Substitutions in an antibody against an ABM domain-containing protein

A histidine lay near a proline on a helical face of the target, an ABM domain-containing protein from Gammaproteobacteria, and the light chain of an antibody Fv rested against the pair. All structures and binding effects here came from prediction, not measurement.

Target sequence: MICVIATIKAKTDQRQALLVCIQDNLSNVHAEVGCVEYQPMVDTESSLGAQELDEDAVVMVEKWETMSDLNAHSVAPHMLDYREKVKDIVESVSLKVLTTA

Starting design: VH: QVQLVQSGGEVKKPGASVKVSCKASGYTSDTAVTSWVRQAPGQGLEWMGWILAYLDLTNYEQKFQGRVTMTTDTSTGTAYMELRSLTSDDTAVYYCARVGTSSSSSSSGNAFAVWGQGTTVTVSS VL: DIQLTQSPDSLAVSLGERATINCKSSQSLLNPVYKKDSLAWYQQKPGQPPKLLIYWASTRFSGVPDRFSGSGSGTDFTLTISSLQAEDVAVYYCQQSLEVPYTFGGGTKVDIK

Predicted structure:
């Protein structure tokens, strides 16, 4: 089981456009071999003072059965097409690739 | 229309390293996947690995794991493949290739729509 | 790893006649997202890089003449040249891109009889 936390920072005022592109691609990703979870998330209000907020960020919460499945996902045709669609509205991407401790 | 231009041929001694470049002319993008494929004289095609510049993610065929390093310079649109500890079995033509996407060329799935001209590497004593 | 077996290793065909090349995969090449087989065909002439002819098993790449067609599904695939021309003398390769390592068939040399 591989967990991925991908923080995708949109350019100013582009987060909603980014979310539309991600949402349009969800059924494709969910159909991939080994996709257990693939969910776009955004900040929600809380009383936790240590919370870090970024109104331009979408956080992808992902689970993949194997590292091979995650690598295949990274170069899948629908992912290459998606990245071309969003290239001018994404500022940066950071990744955490995780397993159970 | 993307064209891939590779560095010139090289003659190397066993134990040396070679670094082949592959520069994209025309439209360039860090979302591209560049594969490297080699062909020994009179032999078929052998996939070596790919690099996804967007995530700086590599995947190497197992026989090259530990001897190959693939990198990119996104500011120039240039991919590099370095193969170390050369032997005569590494004598081949080395190609870079890219998958076609809907925004830069005709979509090709993961098939290699664009190829470099090839770089001949000769390993001899 | 997915193995691809091409047959025949070579063939000679008279000008204007049909050439048929087969590729068999050790496992299904069906892409579950696109519902298409992740199989490509390439043409390679001496001293040149390969050129993409067919992808998704049967989709002709832009600029490829109509005499080239791909067919088959699952594990059994065919490249057909309906009327062989002099410029079609080459080696032809199938390739799977369903999963790494990406693999090629051993090649089929096509000559004029």
């Amino acid at each position: 089981m591989i967990c991925v936390i991908a923080t995708i920072k949109a350019k100013t005022d582009q987060r909603q456009a980014l979310l539309v592109c991600i949402q349009d691609n969800l059924s494709n990703v969910h159909a991939e071999v080994g996709c257990v979870e693939y969910q776009p998330m955004v900040d929600t209000e809380s009383s936790l003072g240590a919370q870090e907020l970024d109104e331009d960020a979408v956080v992808m919460v992902e689970k993949w059965e194997t590292m091979s499945d995650l690598n295949a996902h990274s170069v899948a045709p629908h992912m290459l097409d998606y990245r071309e669609k969003v290239k001018d509205i994404v500022e940066s991407v950071s990744l955490k690739v995780l397993t159970t401790a | 229309q993307v064209q891939l231009v590779q560095s010139g041929g090289e003659v190397k001694k066993p134990g040396a390293s070679v670094k082949v470049s592959c520069k994209a002319s025309g439209y360039t993008s860090d979302t591209a996947v560049t594969s490297w494929v080699r062909q020994a004289p009179g032999q078929g095609l052998e996939w070596m690995g790919w690099i996804l510049a967007y995530l700086d993610l590599t995947n190497y065929e197992q026989k090259f794991q530990g001897r190959v390093t693939m990198t990119t310079d996104t500011s120039t649109g240039t991919a590099y493949m370095e193969l170390r500890s050369l032997t005569s079995d590494d004598t081949a033509v080395y190609y870079c290739a890219r998958v076609g996407t809907s925004s830069s060329s005709s979509s090709s799935g993961n098939a290699f729509a664009v190829w470099g001209q090839g770089t001949t590497v000769t390993v001899s004593s | 790893d997915i193995q691809l077996t091409q047959s025949p290793d070579s063939l000679a065909v008279s000008l204007g006649e049909r050439a048929t090349i087969n590729c068999k995969s050790s496992q299904s090449l069906l892409n579950p997202v696109y519902k298409k087989d992740s199989l490509a065909w390439y043409q390679q002439k001496p001293g040149q890089p390969p050129k993409l002819l067919i992808y998704w098993a049967s989709t002709r790449f832009s600029g490829v003449p109509d005499r080239f067609s791909g067919s088959g599904s699952g594990t059994d695939f065919t490249l057909t040249i309906s009327s062989l021309q002099a410029e079609d003398v080459a080696v032809y390769y199938c390739q799977q891109s369903l999963e790494v390592p990406y693999t090629f068939g051993g090649g089929t040399k096509v000559d004029i009889k």

The prefixes H: and L: mark the antibody's heavy and light chains, each numbered sequentially; unprefixed residues belong to the target. Initially, L:V33 and L:Y34 met the histidine, H78, while L:Y34, L:W56 and H:N110 lay against P77. The heavy chain also covered V75, L80, R83 and E84 and reached strand residues V93 and L95. Each variant was built on, and compared with, the best design so far.

The first variant combined H:Y54->F, H:V99->T and L:S38->A, and predicted binding was about the same. Without its hydroxyl, the CDR-H2 ring still packed against R83 and V93, suggesting that the hydroxyl was dispensable. H:T99 only grazed L80, where valine had packed, and L:A38 made no steady contact.

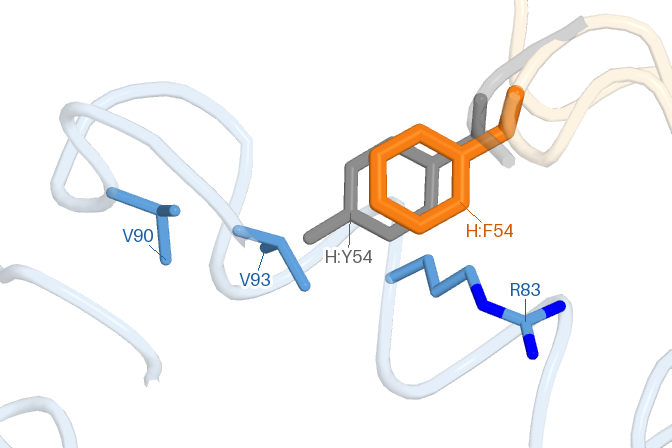
H:Y54->F beside R83, V90 and V93, with the old side chain gray, the new one orange and target residues blue. The close-ups each come from a single predicted structure, whose polar contacts are dashed; some don't hold up in repeat predictions, and the text doesn't count them.

With H:Y54->R, L:Y34->S and L:W56->Y, predicted affinity fell sharply. No reliable pose emerged. Arginine beside R83 might have been repelled, and the smaller light-chain residues might have covered P77 less well, but these effects could not be separated.

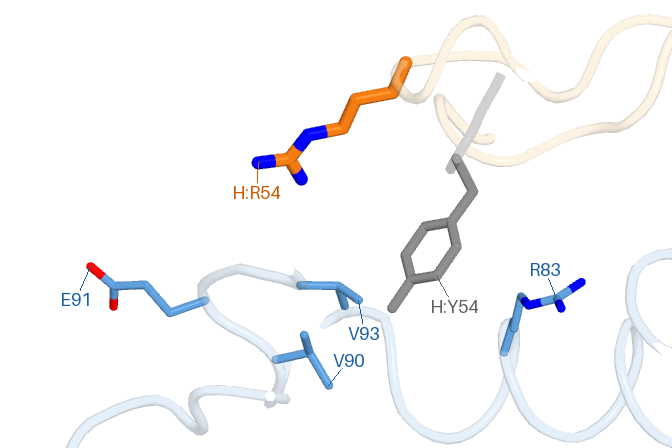
H:Y54->R, overlaid on the earlier design's pose, near R83, V90, E91 and V93.

A variant carrying H:Y54->G, H:T101->R and H:S102->N was predicted to trail the best design so far. Glycine gave up the ring's contacts with R83 and V93, a plausible cost. In CDR-H3, H:R101 gained packing against L80, while H:N102 only brushed E84.

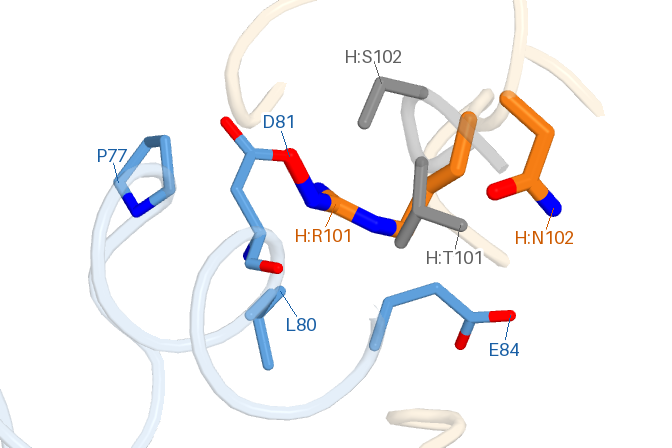
H:T101->R and H:S102->N near P77, L80, D81 and E84.

On the next prediction, H:L52->G, H:L57->M and L:Y34->F made binding much weaker. The complex could not be placed confidently. Glycine removed the leucine that had lain against S74, a possible cause, though the other substitutions could have contributed.

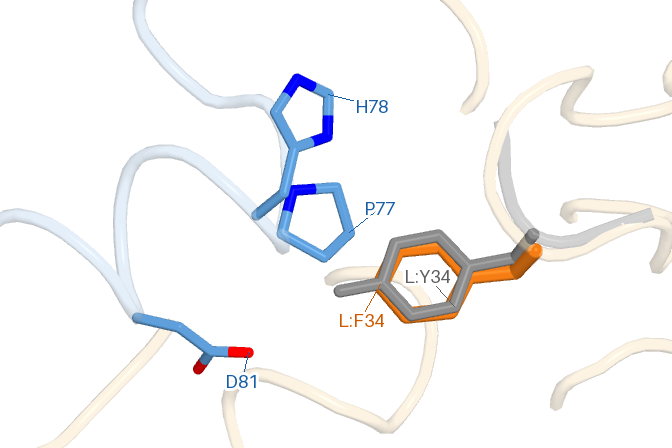
L:Y34->F near P77, H78 and D81.

When H:S106->N and L:V100->L went in, computed affinity fell. The longer L:L100 in CDR-L3 reached N71, which valine had not, and H:106 made no steady contact before or after. These contacts did not explain the loss.

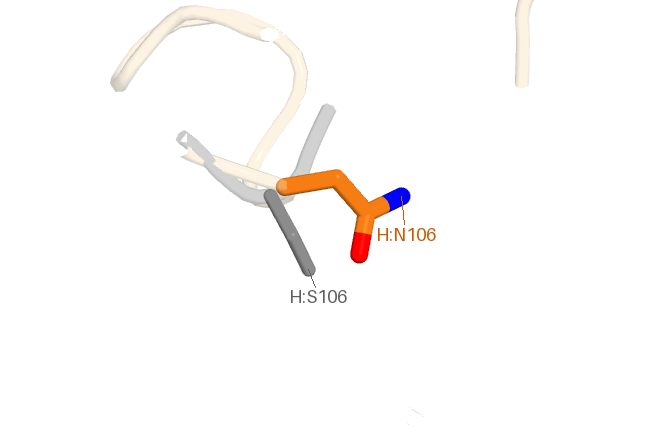
H:S106->N, with no target residue close enough to draw.

Together, L:T59->S, L:V100->L and L:P101->T were predicted to outperform the best design so far, and were carried forward. L:L100 now packed against both N71 and A72, while the other new residues made no steady contact. Since the same leucine had just appeared in a weaker variant, its surroundings probably mattered; replacing the adjacent proline may have let the loop settle differently.

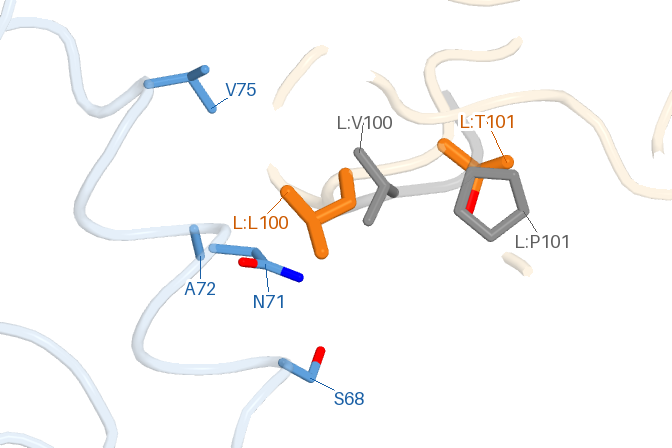
L:V100->L and L:P101->T near S68, N71, A72 and V75.

Adding H:S105->R, H:N110->I and L:Y34->Q left modelled binding about the same. Isoleucine kept the contact with P77 but could not replace asparagine's hydrogen bond to the V75 backbone. L:Q34 merely skimmed H78, and H:R105 had no steady partner. The contacts did not show why these losses were tolerated.

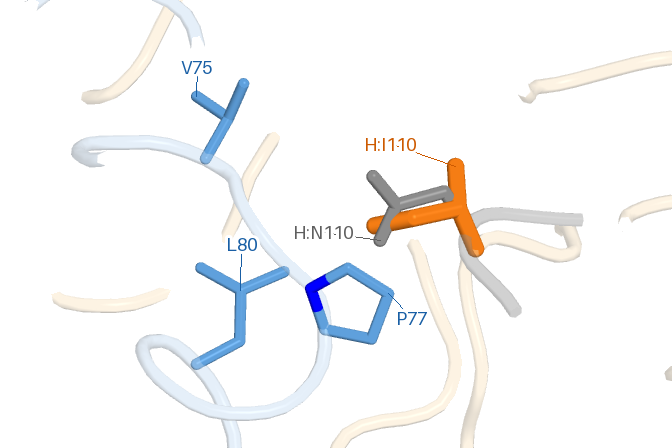
H:N110->I near V75, P77 and L80.

With H:S105->R and L:V33->D, predicted affinity dropped steeply. The CDR-L1 valine had nestled among N28, A31, E32 and H78, whereas aspartate kept only E32, itself acidic. H:R105 again lacked a partner and had just been tolerated, so putting a charge in the valine's place was the likelier cause.

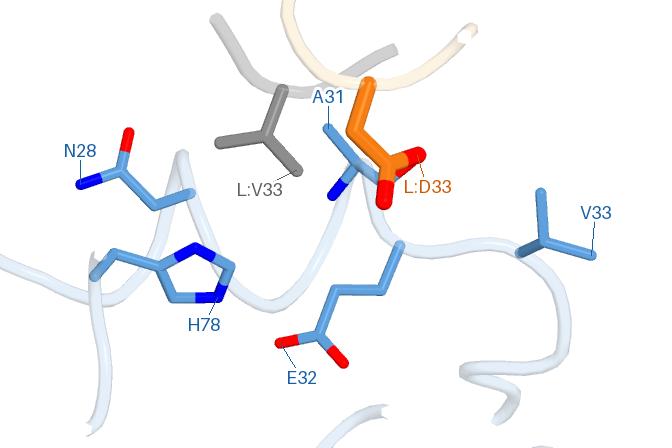
L:V33->D among target residues N28, A31, E32, V33 and H78.

The pair H:L55->M and L:L100->K was expected to fall behind the best design so far. Methionine packed against L95, and lysine added S68 to N71 and A72. However, H:L52 lost V75, L:V33 lost A31 and H:Y27 stopped packing against E84, so the longer side chains may have shifted the fit elsewhere.

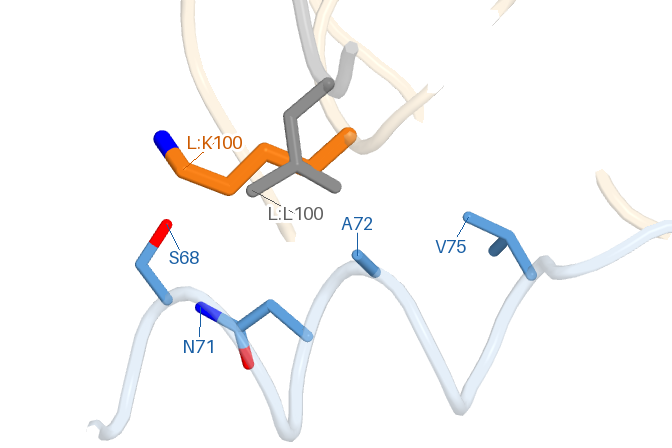
L:L100->K near S68, N71, A72 and V75.

In the next model, H:S105->Y, H:S106->N and L:L100->S made little difference to binding. Even serine touched N71 and A72, suggesting that this spot did not require a large hydrophobic group. H:106 traded D81 for L80, and H:Y105 found no steady contact.

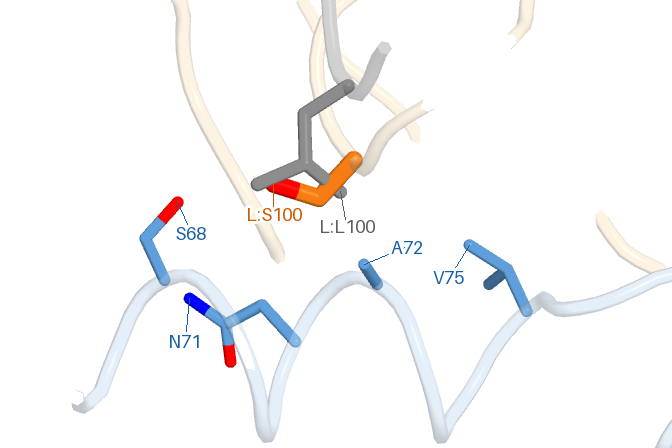
L:L100->S near S68, N71, A72 and V75.

When H:L52->S, L:V33->A and L:Y102->H were introduced, computed affinity fell heavily. No dependable pose remained. The leucine had covered S74 and V75 and the valine had filled the niche beside H78, so shrinking both plausibly removed important packing. L:Y102 had only brushed V75.

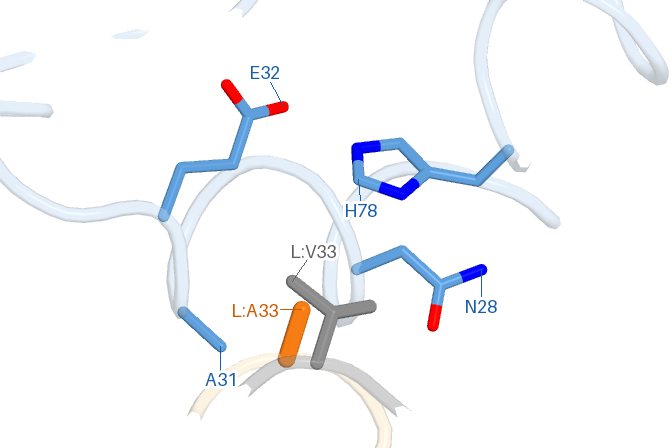
L:V33->A near N28, A31, E32 and H78.

The combination of H:Y27->N, H:L57->Y and L:L100->W was predicted to finish level with the best design so far. H:N27 in CDR-H1 lost tyrosine's packing and hydrogen bonds with E84 and K87. Meanwhile, H:Y57 hydrogen-bonded to N71 and touched S74, and L:W100 extended to S68. Gains at one end of the site may have offset losses at the other.

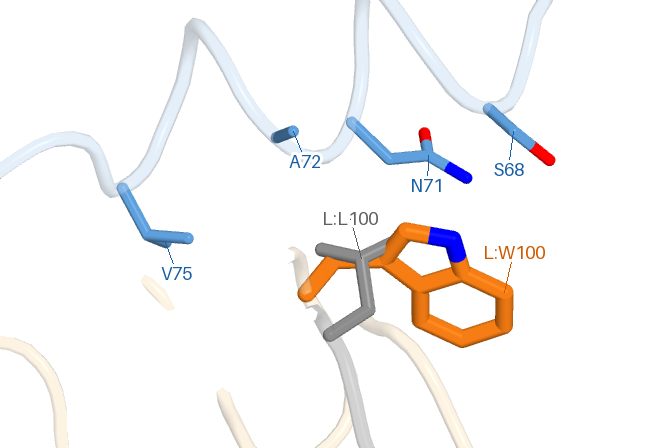
L:L100->W near S68, N71, A72 and V75.

On the following prediction, H:Y54->F, H:V99->N and H:S108->T strengthened binding, and all were kept. Phenylalanine packed against R83 and V93, where tyrosine in this background had engaged only R83. A nonpolar ring suited valine and the aliphatic stretch of arginine, though it could not take sole credit. H:99 still only grazed L80, and H:T108 had no steady contact.

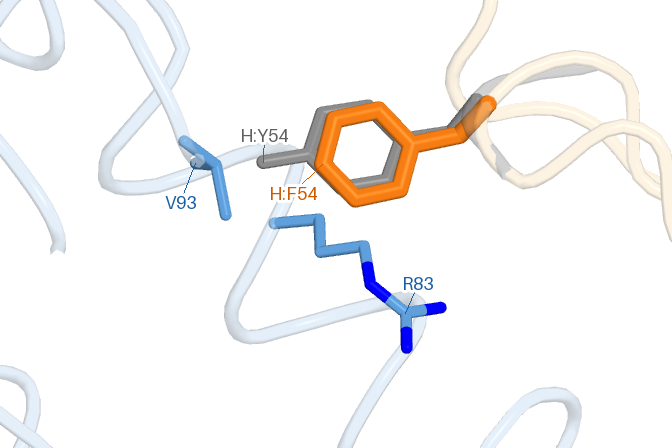
H:Y54->F beside R83 and V93.

With H:T101->H, H:S107->P and L:P32->M, predicted affinity held roughly steady. Both new CDR-H3 residues packed against D81, and histidine also hydrogen-bonded to it, while L:M32 made no steady contact. Perhaps balancing these gains, H:T31 lost its bond to E84, H:V33 lost L80 and H:N110 lost P77.

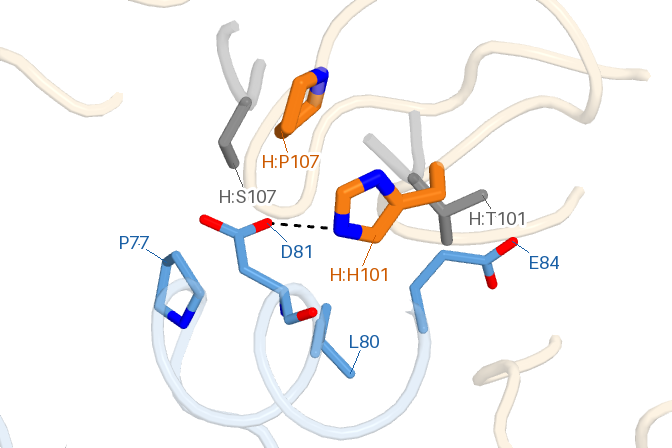
H:T101->H and H:S107->P near P77, L80, D81 and E84.

A variant with H:S106->N and H:F112->M was expected to come out ahead of the best design so far, and it took that place. Neither CDR-H3 position touched the target steadily, before or after. An effect on loop shape was possible, but the contacts offered no explanation.

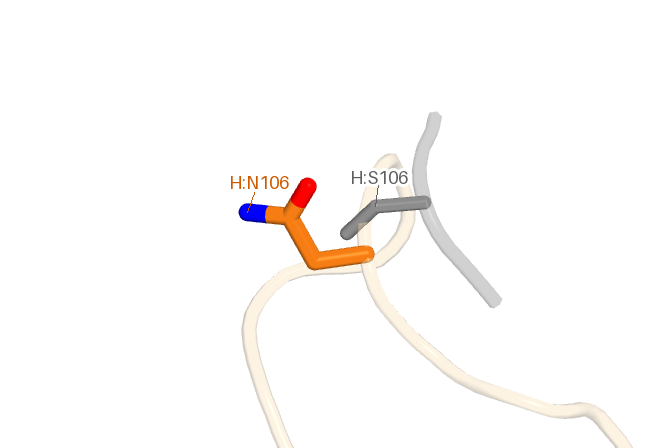
H:S106->N, with no target residue within drawing range.

As modelled, H:L55->Q, L:V33->T and L:L100->P made binding far weaker. Glutamine and threonine gained hydrogen bonds to the backbones of V93 and N28, respectively, and proline retained N71 and A72. Yet threonine, despite its valine-like shape, lost A31 and E32, and H:S107 lost a bond to D81. The new polar contacts apparently could not compensate, and proline may also have strained its loop.

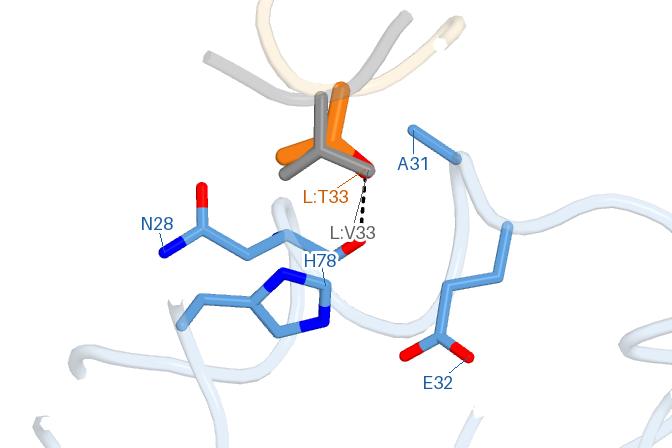
L:V33->T near N28, A31, E32 and H78.

When H:F54->L, H:N99->D and H:S107->A were put in, computed affinity declined. Leucine held R83 but no longer reached V93, and alanine lacked the hydroxyl that had bonded to D81. Either loss could have mattered, as could the new charge on H:D99, which still only skimmed L80.

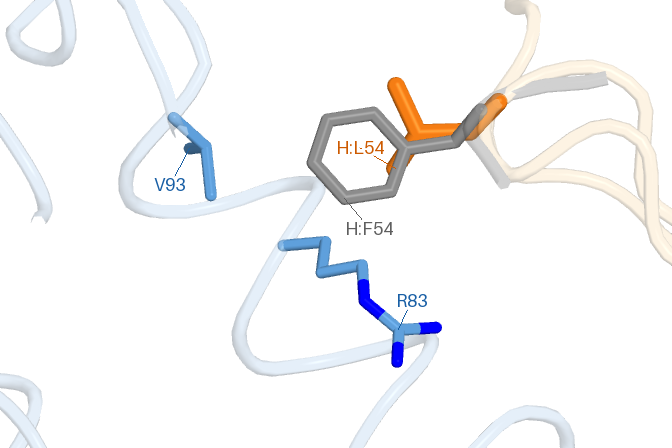
H:F54->L beside R83 and V93.

The set H:S102->K, H:N110->S and L:V33->Q was predicted to land far behind the best design so far. Lysine brought a like charge close to K85, and serine lost both the V75 backbone bond and the packing against P77. Glutamine bonded to the N28 backbone but gave up H78. Each offered a plausible reason for the drop.

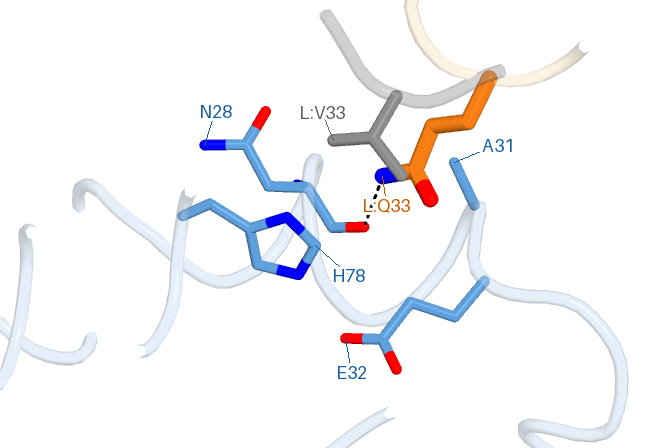
L:V33->Q near N28, A31, E32 and H78.

The best design overall carried H:Y54->F, H:V99->N, H:S106->N, H:S108->T, H:F112->M, L:T59->S, L:V100->L and L:P101->T. Its predicted binding was far stronger than that of the starting design, and its interface was modelled with confidence.

Final design: VH: QVQLVQSGGEVKKPGASVKVSCKASGYTSDTAVTSWVRQAPGQGLEWMGWILAFLDLTNYEQKFQGRVTMTTDTSTGTAYMELRSLTSDDTAVYYCARNGTSSSSNSTGNAMAVWGQGTTVTVSS VL: DIQLTQSPDSLAVSLGERATINCKSSQSLLNPVYKKDSLAWYQQKPGQPPKLLIYWASSRFSGVPDRFSGSGSGTDFTLTISSLQAEDVAVYYCQQSLELTYTFGGGTKVDIK

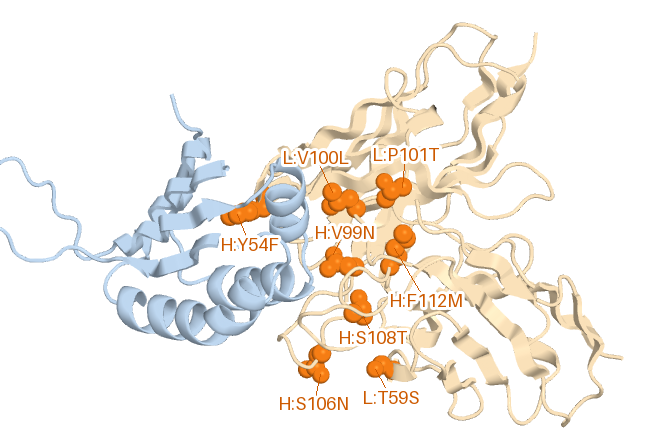
The final complex, with the target pale blue, the binder pale orange and side chains that differ from the start as orange spheres.

The predictions favored a compact nonpolar side chain at L:33, against N28, A31, E32 and H78. Every variant that replaced this valine fared far worse, although none changed it alone. They also favored leucine at H:52 over S74 and V75, and an aromatic ring at H:54 spanning R83 and V93. Around these, H:V33 and H:W50 covered V75, L:Y34 and L:W56 covered P77, and leucines at H:57 and L:100 met N71, with L:100 accepting both serine and tryptophan in level variants.

Polar groups completed the modelled interface: H:Y27 bonded to K87, H:T31 to E84, H:S107 and L:Y34 to D81, and H:N110 to the V75 backbone, though several of these residues could be replaced without a net loss. The predictions argued against shrinking H:52 or H:54, making L:33 smaller, polar or charged, and placing positive charges beside R83 or K85. Overall, they favored preserving close nonpolar packing over trading it for new hydrogen bonds.